The starting design was a 126-residue nanobody (VHH) set against a DUF1843 domain-containing protein from Hyphomicrobiales. All structures and outcomes here are model predictions, untested by experiment.

Target sequence: MKKSQPVHPIVGTVSHATQTELQRLAMMMMQLDMAVAMAREKGLLEAQGTLELALAEARRARDRLLQ

Starting nanobody: QVQLVESGGGLVQAGGSLRLSCAASGRTSGIEVVGWFRQAPGKEREIVGAIFGSDNSTYYADSVRGRVTISRDYAQNTVYLQMNSLKPEDTAVYYCAALADLPDYYSGRLIAYVYWGQGTQVTVSS

Here is the predicted structure of the unmutated complex.
């Protein structure tokens, strides 16, 4: 597998520690997305909103590491 | 967009093995990670493991560590979950999910989206 993805804007090589953190954030995002979907299905509007905010924060954290 | 389709589920005896497939289609070049999840009756959906596109490294949850292997076939855009030494408590619907970085039309920046498959049933009889 190549170190950079074809559509990813990163130029150059990220460190091993940064790559590990990116992987942890990706896992967190998938789990938060699952939780958002469950909250939406159950009609839990406040919980859904809070989880969407958490997902947005995880996305921003990941974006900062990709700079 | 990205579409994911799981297959390979079925009925298997305890101690047996089963291989699940997650076939990806659409804009697959942006996929950064494919994860496997499962939901047993009456329980919350939980992660089983994942494979990362950047380095092919894998993660496995403690409940399945040593009994499962995740691998991928680039030519077929497919990720596999090989499950061995199956136990009745592995009975669940198994889902794959992908996080993909795709271009945002307005900004041109990559935005990460999560896509889910429909699930495939695995039943382990004692």
């Amino acid at each position: 597998m190549k170190k950079s993805q074809p559509v990813h804007p990163i130029v150059g090589t990220v460190s091993h520690a940064t790559q590990t953190e990116l992987q942890r954030l990706a896992m967190m995002m998938m789990q938060l997305d699952m939780a958002v979907a469950m909250a939406r299905e159950k009609g839990l509007l406040e919980a859904q909103g809070t989880l969407e905010l958490a997902l947005a924060e995880a996305r921003r954290a990941r974006d900062r590491l990709l700079q | 967009q990205v579409q994911l389709v799981e297959s390979g589920g079925g009925l298997v005896q305890a101690g047996g093995s089963l291989r699940l497939s997650c076939a990806a289609s659409g804009r697959t070049s942006g996929i950064e990670v494919v994860g496997w999840f499962r939901q047993a009756p009456g329980k919350e959906r939980e992660i089983v493991g994942a494979i990362f596109g950047s380095d092919n490294s894998t993660y496995y949850a403690d409940s399945v560590r040593g009994r499962v292997t995740i691998s991928r076939d680039y030519a077929q855009n497919t990720v596999y979950l090989q499950m061995n030494s199956l136990k009745p408590e592995d009975t669940a619907v198994y889902y794959c999910a992908a996080l993909a970085d795709l271009p945002d039309y307005y900004s041109g920046r990559l935005i990460a989206y999560v896509y889910w498959g429909q699930g495939t049933q695995v039943t382990v009889s004692s």

Numbering runs sequentially along each chain, without an antibody scheme. The nanobody lay against a helical, methionine-rich surface. Its Ile47, Ala50, Phe52 and Tyr59 surrounded target Met27, while its Val33, Phe37 and Val114 covered target Met30, and its Arg45 and Trp116 met target Met34. CDR2 hydrogen-bonded to the target's Gln19 and Gln23, and CDR3 reached the target's Arg59 and Arg62.

Every replacement below was in the nanobody, and each candidate was built on the incumbent, the best design up to that point.

## Candidate 1

Let's talk about Glu32 to Gln and Phe52 to Tyr. Glu32, in CDR1, had grazed target Arg62, and Phe52, in CDR2, had packed against target Gln23 and Met27. The pair hurt predicted binding, and no reliable pose emerged. Losing a negative charge near an arginine or putting a hydroxyl beside a methionine could each have been responsible.

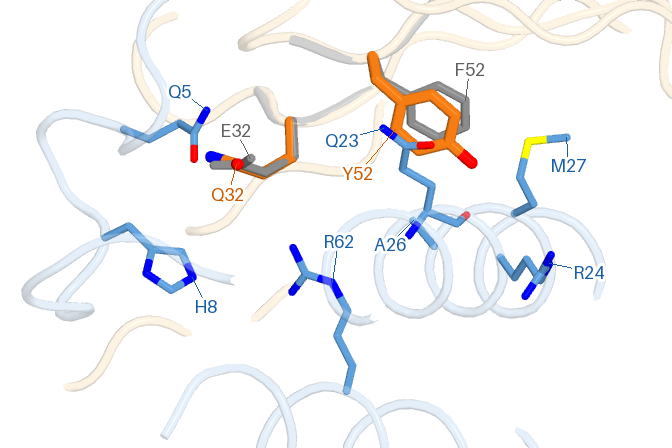
Phe52 to Tyr and Glu32 to Gln overlaid on the earlier pose near target Gln23, Met27 and Arg62, with old side chains gray, new ones orange and target residues blue. In every panel, a dashed line is a polar contact in that particular model; the description keeps to bonds found in a majority of the models.

## Candidate 2

This candidate combined Gly53 to Asp in CDR2 with Leu99 to Ile in CDR3. Gly53 had no steady target contact, whereas Leu99 rested on target Ala26 and Met29. The computed call was weaker binding than the incumbent, with the placement uncertain. Isoleucine is as greasy as leucine but branches closer to the backbone, so shape may have mattered, as may the loss of glycine's flexibility.

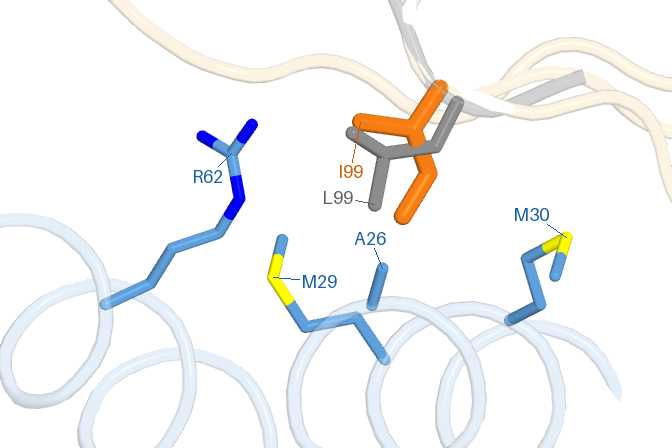
Leu99 to Ile beside target Ala26, Met29, Met30 and Arg62.

## Candidate 3

Here Asp55 to Tyr accompanied Leu99 to Ile. Asp55, in CDR2, had hydrogen-bonded to target Gln23, and Leu99 had covered target Ala26 and Met29. So modified, the nanobody was predicted to bind less readily, and it found no convincing pose. Isoleucine was a shared suspect with the previous candidate, although a bulky ring might also have spoiled the hydrogen bond.

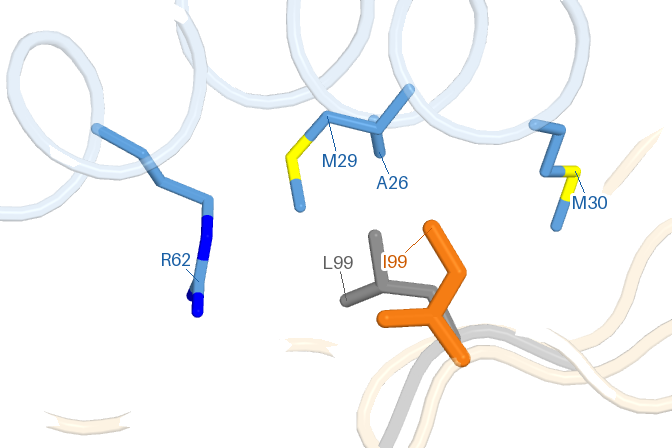
Leu99 to Ile among target Ala26, Met29, Met30 and Arg62.

## Candidate 4

Phe52 to Ser and Asp101 to Glu altered the ring on target Gln23 and Met27 and the CDR3 salt bridge to target Arg62. With both in place, the incumbent remained the better predicted binder. The candidate's contacts could not be trusted, but serine offers little packing surface, and glutamate, though still negative, may have been too long for the bridge.

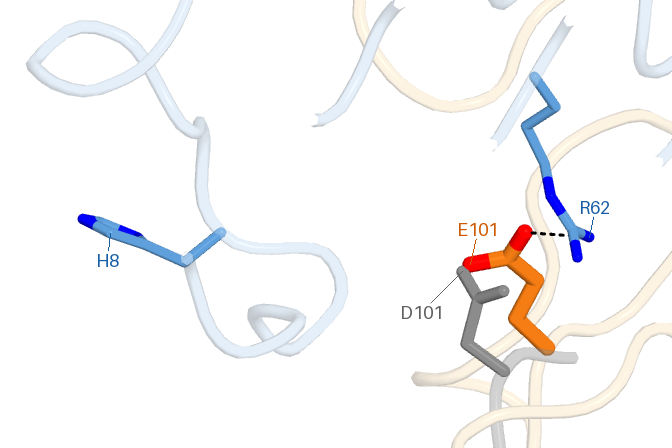
Asp101 to Glu with target His8 and Arg62.

## Candidate 5

The same positions changed again, as Phe52 to Leu and Asp101 to Asn, affecting the packing on target Gln23 and Met27 and the bridge to target Arg62. Once these were made, the modelled grip was looser than the incumbent's, without a dependable pose. Both replacements look conservative, yet leucine lacks the flat aromatic face that suits methionine, and asparagine lacks the charge.

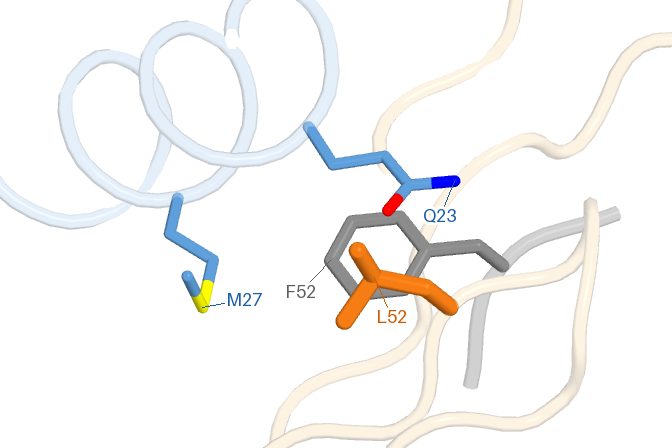
Phe52 to Leu next to target Gln23 and Met27.

## Candidate 6

Next came Leu99 to Tyr and Asp101 to Ser, both in CDR3. The leucine had touched target Ala26 and Met29, and the aspartate had paired with target Arg62. The combination hurt predicted binding and left the pose unresolved. Tyrosine may have crowded the helix, while serine could not have formed a salt bridge.

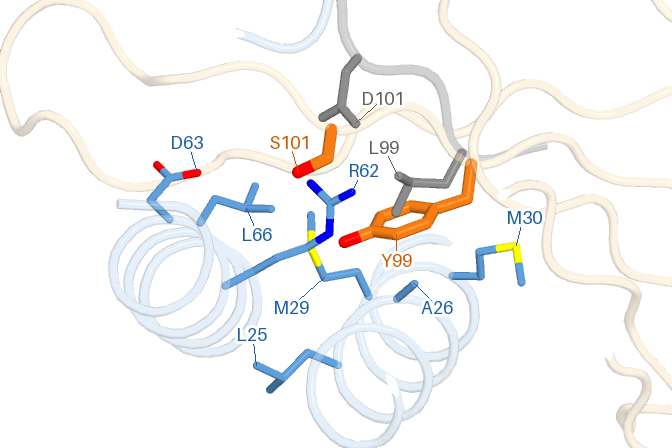
Leu99 to Tyr and Asp101 to Ser overlaid on the earlier pose near target Ala26, Met29 and Arg62.

## Candidate 7

Glu32 to Lys reversed a charge at the edge of target Arg62, and Asp55 to Gly removed the side chain bonded to target Gln23. The computed verdict was weakened binding relative to the incumbent. No firm placement was available to inspect, but repulsion between lysine and arginine and a missing hydrogen bond were both plausible causes.

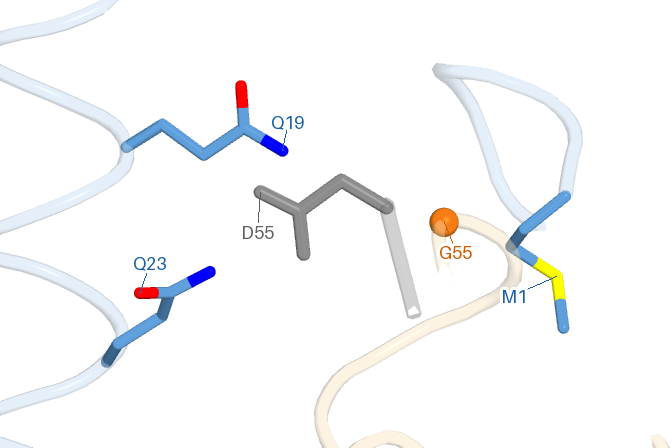
Asp55 to Gly overlaid on the earlier pose near target Gln19 and Gln23.

## Candidate 8

This one carried Asp55 to Thr and Val114 to Asp. Asp55 had bonded to target Gln23, and Val114, in CDR3, had lain against target Met30 and Asp33. The nanobody was now expected to bind less readily, and its position was unclear. An acid facing another acid and a hydrophobic methionine was the more obvious liability, though threonine may have contributed.

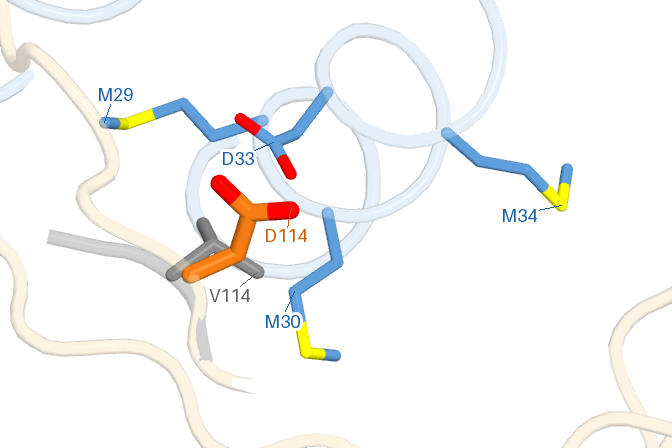
Val114 to Asp overlaid on the earlier pose beside target Met29, Met30, Asp33 and Met34.

## Candidate 9

The replacements were Glu32 to Asp and Tyr113 to Glu. Glu32 had only brushed target Arg62, and Tyr113, in CDR3, had no consistent partner. With this pair, the incumbent was outperformed by a large margin in predicted binding.

The pose shifted. Asp32 formed a salt bridge with target Arg62, and Glu113 came just within reach of target Arg59. The nanobody's Phe37 also gained contact with target Met34, and its Leu99 with target Arg62. The shorter acid probably positioned its charge better, while the added acid may have suited the nearby arginine. Credit could not be divided between them, and both were carried forward in the new incumbent.

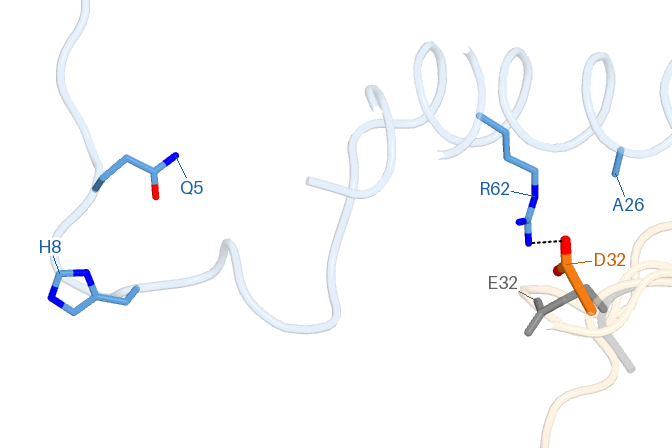
Glu32 to Asp with target Gln5, His8, Ala26 and Arg62.

## Candidate 10

Asp32 to Ser and Leu99 to Asn changed the new bridge to target Arg62 and the packing on target Ala26, Met29 and Arg62. Once they were made, the predicted grip was far looser than the incumbent's, and no credible pose remained. Small neutral polar groups presumably supplied neither the charge nor the hydrophobic cover this patch favored.

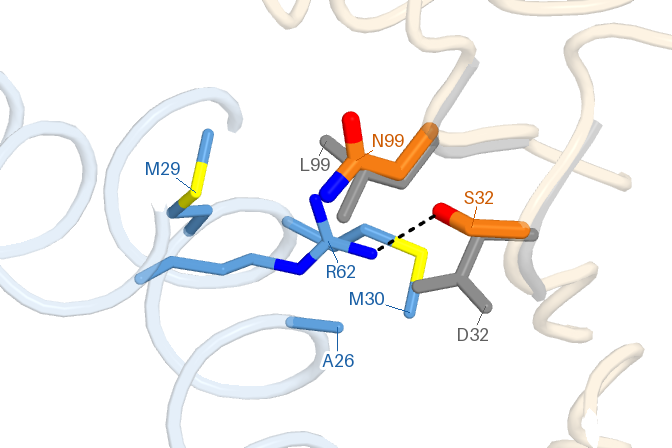
Leu99 to Asn and Asp32 to Ser near target Ala26, Met29, Met30 and Arg62.

## Candidate 11

Consider Ala50 to Phe with Phe52 to Thr, which moved the aromatic ring within CDR2. Both original residues had touched target Met27, and Phe52 had also met target Gln23. The exchange hurt predicted binding badly.

Phe50 packed against target Gln23 and Met27, while Thr52 retained only Gln23. The nanobody's Asp55 lost its hydrogen bond to target Gln23, and its Glu44 lost a contact with target Met38. A ring reaching the same partners from another position apparently did not reproduce the original fit.

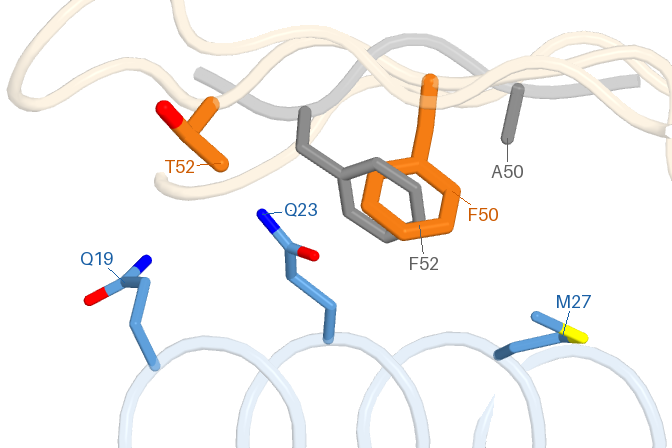
Phe52 to Thr and Ala50 to Phe facing target Gln19, Gln23 and Met27.

## Candidate 12

Phe52 to Gln came with Glu113 to Tyr, a return to the starting residue. Phe52 had covered target Gln23 and Met27, and Glu113 had skimmed target Arg59. The computed call was weaker binding than the incumbent.

Gln52 hydrogen-bonded to target Gln19 and packed against Gln19 and Gln23, but left Met27. Tyr113 found no steady partner. Elsewhere, the nanobody's Val33 reached target Ala26, its Phe37 reached target Gln31, and a backbone hydrogen bond linked its Ser57 to target Gln23, while Asp55's bond disappeared. These gains seemingly did not offset the losses, though the reversion could have shared the blame.

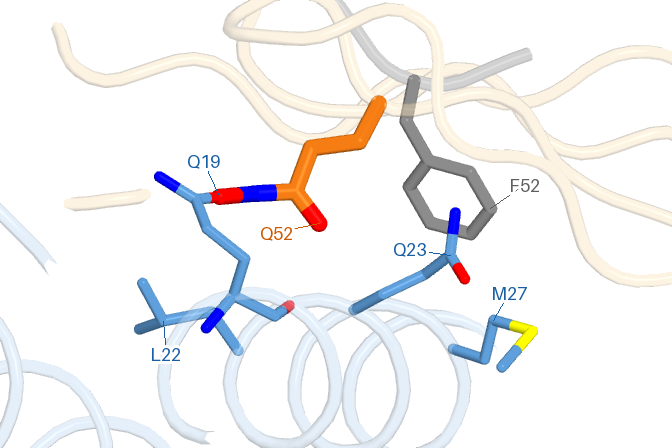
Phe52 to Gln among target Gln19, Leu22, Gln23 and Met27.

## Candidate 13

This candidate paired Asp32 to Gln with Tyr59 to Ile. Asp32 had bridged to target Arg62, and Tyr59, in CDR2, had leaned on target Met27. The resulting nanobody was predicted to bind less readily.

Ile59 kept the methionine contact, whereas Gln32 hardly reached the arginine. The lost salt bridge was therefore the likelier cause, although isoleucine was never tried alone.

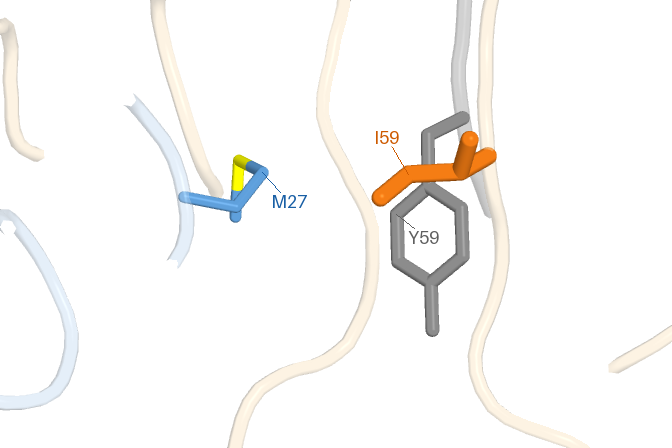
Tyr59 to Ile against target Met27.

## Candidate 14

Gly53 to Trp enlarged a residue with no regular target contact, and Val114 to Ala trimmed one lying on target Met30 and Asp33. After these replacements, the incumbent was by far the better predicted binder, and the candidate had no settled pose. Tryptophan may have distorted CDR2, or alanine may have left a gap over the methionine.

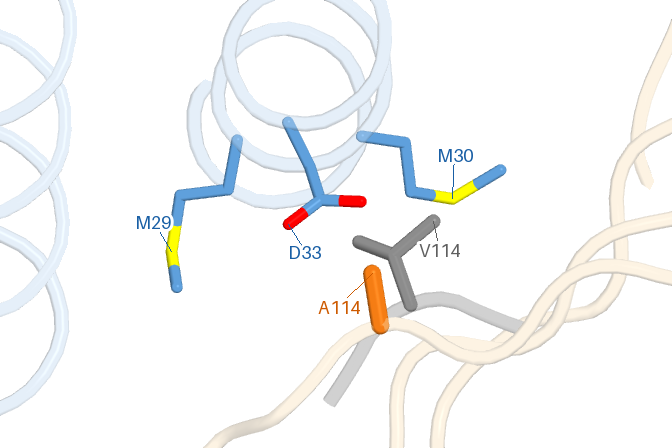
Val114 to Ala beside target Met29, Met30 and Asp33.

## Candidate 15

Leu99 to Arg and Val114 to Ser changed CDR3 residues that had covered target Ala26, Met29 and Arg62, and target Met30 and Asp33, respectively. Once both were made, the modelled grip was much looser, with no trustworthy placement. Hydrophobic packing was probably lost at both sites, and the new arginine may have repelled the target's.

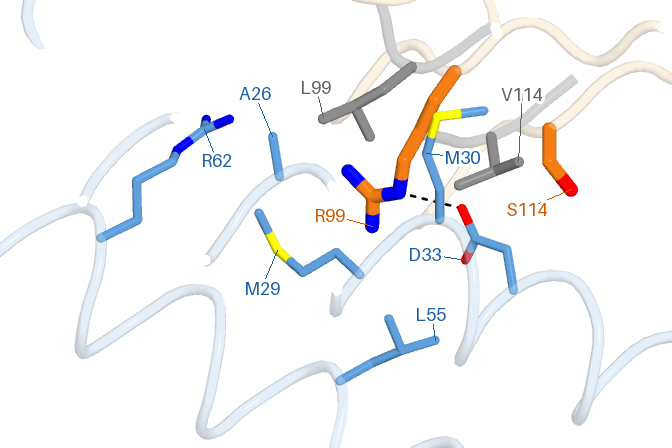
Leu99 to Arg and Val114 to Ser near target Ala26, Met29, Met30, Asp33 and Arg62.

## Candidate 16

Now take Asp32 to Trp and Ile111 to Lys. Asp32 had paired with target Arg62, and Ile111, in CDR3, had lightly touched target Arg59. Together they hurt predicted binding severely.

In a shifted pose, Trp32 spread across target His8, Leu22, Ala26 and Arg62, Lys111 lay against target Arg59, and the nanobody's Leu99 lost target Arg62. Broader contact evidently did not compensate, perhaps because the salt bridge was gone and a positive charge now sat beside an arginine.

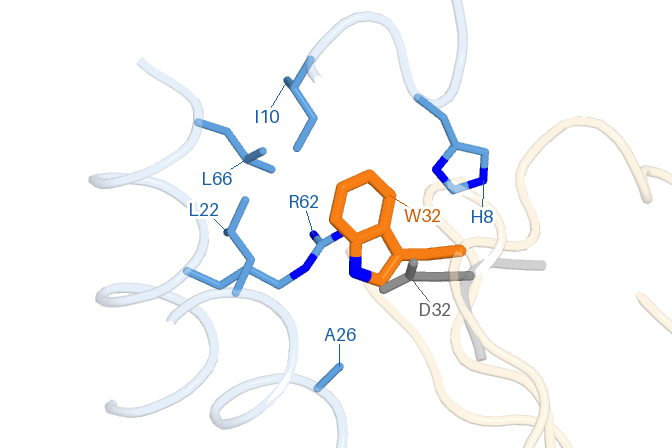
Asp32 to Trp among target His8, Leu22, Ala26 and Arg62.

## Candidate 17

Val33 to Ala in CDR1 was combined with Leu102 to Val in CDR3. Val33 had packed against target Met30, while Leu102 had no stable target contact. The computed call was improved binding relative to the incumbent, and both replacements were kept.

Ala33 only grazed target Ala26, and Val102 still had no steady partner. The nanobody's Ala97 now met target Met30 and its Phe37 regained target Gln31, while its Glu44 left target Met38. A smaller residue at 33 may have let the surfaces settle differently, but the contacts did not clearly explain the gain or separate the two replacements.

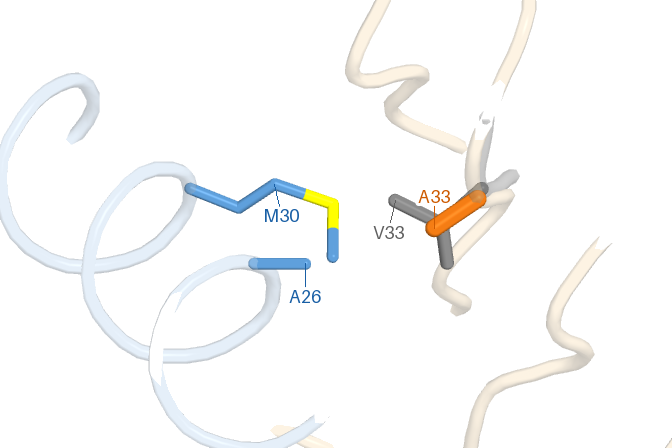
Val33 to Ala near target Ala26 and Met30.

## What the predictions favored

Candidate 17 was the best design overall, carrying Glu32 to Asp, Val33 to Ala, Leu102 to Val and Tyr113 to Glu. Its predicted binding was far better than the starting design's, although the modelled interface was only moderately confident.

Final nanobody: QVQLVESGGGLVQAGGSLRLSCAASGRTSGIDAVGWFRQAPGKEREIVGAIFGSDNSTYYADSVRGRVTISRDYAQNTVYLQMNSLKPEDTAVYYCAALADVPDYYSGRLIAEVYWGQGTQVTVSS

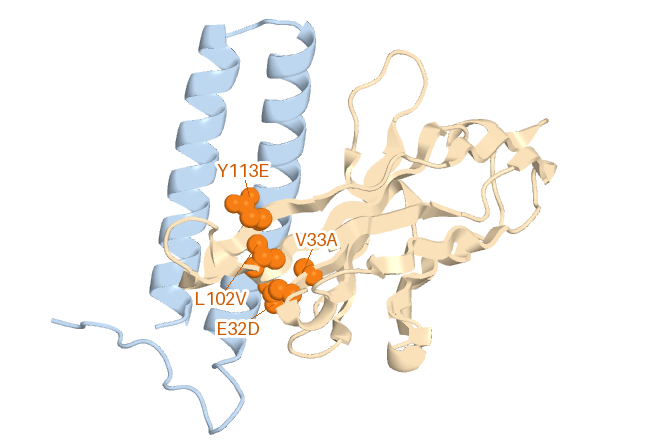
The final complex, with the target pale blue, the nanobody pale orange and side chains differing from the start as orange spheres.

The predictions favored close hydrophobic packing over the target's methionines. On the nanobody, that meant aromatic Phe52 with Ile47, small Ala50 and Tyr59 around target Met27, and Phe37, Ala97, Leu99 and Val114 across target Ala26, Met29 and Met30. Framework Arg45 and Trp116 covered target Met34, with Trp116 also hydrogen-bonding to target Asp33.

Around that core, they favored short acids at nanobody positions 32 and 101 for target Arg62, hydrogen bonds from Asp55 and Ser57 to target Gln23, and a backbone bond from Ala112 to target Arg59, with Glu113 a possible help nearby.

Since replacements always came in pairs, the cautions are inferences. The predictions argued against positive charges near the target's arginines, polar residues at nanobody positions 99 and 114, larger residues at Gly53, and giving up Phe52 or the aspartates at 32, 55 and 101, even for substitutes that touched more of the target.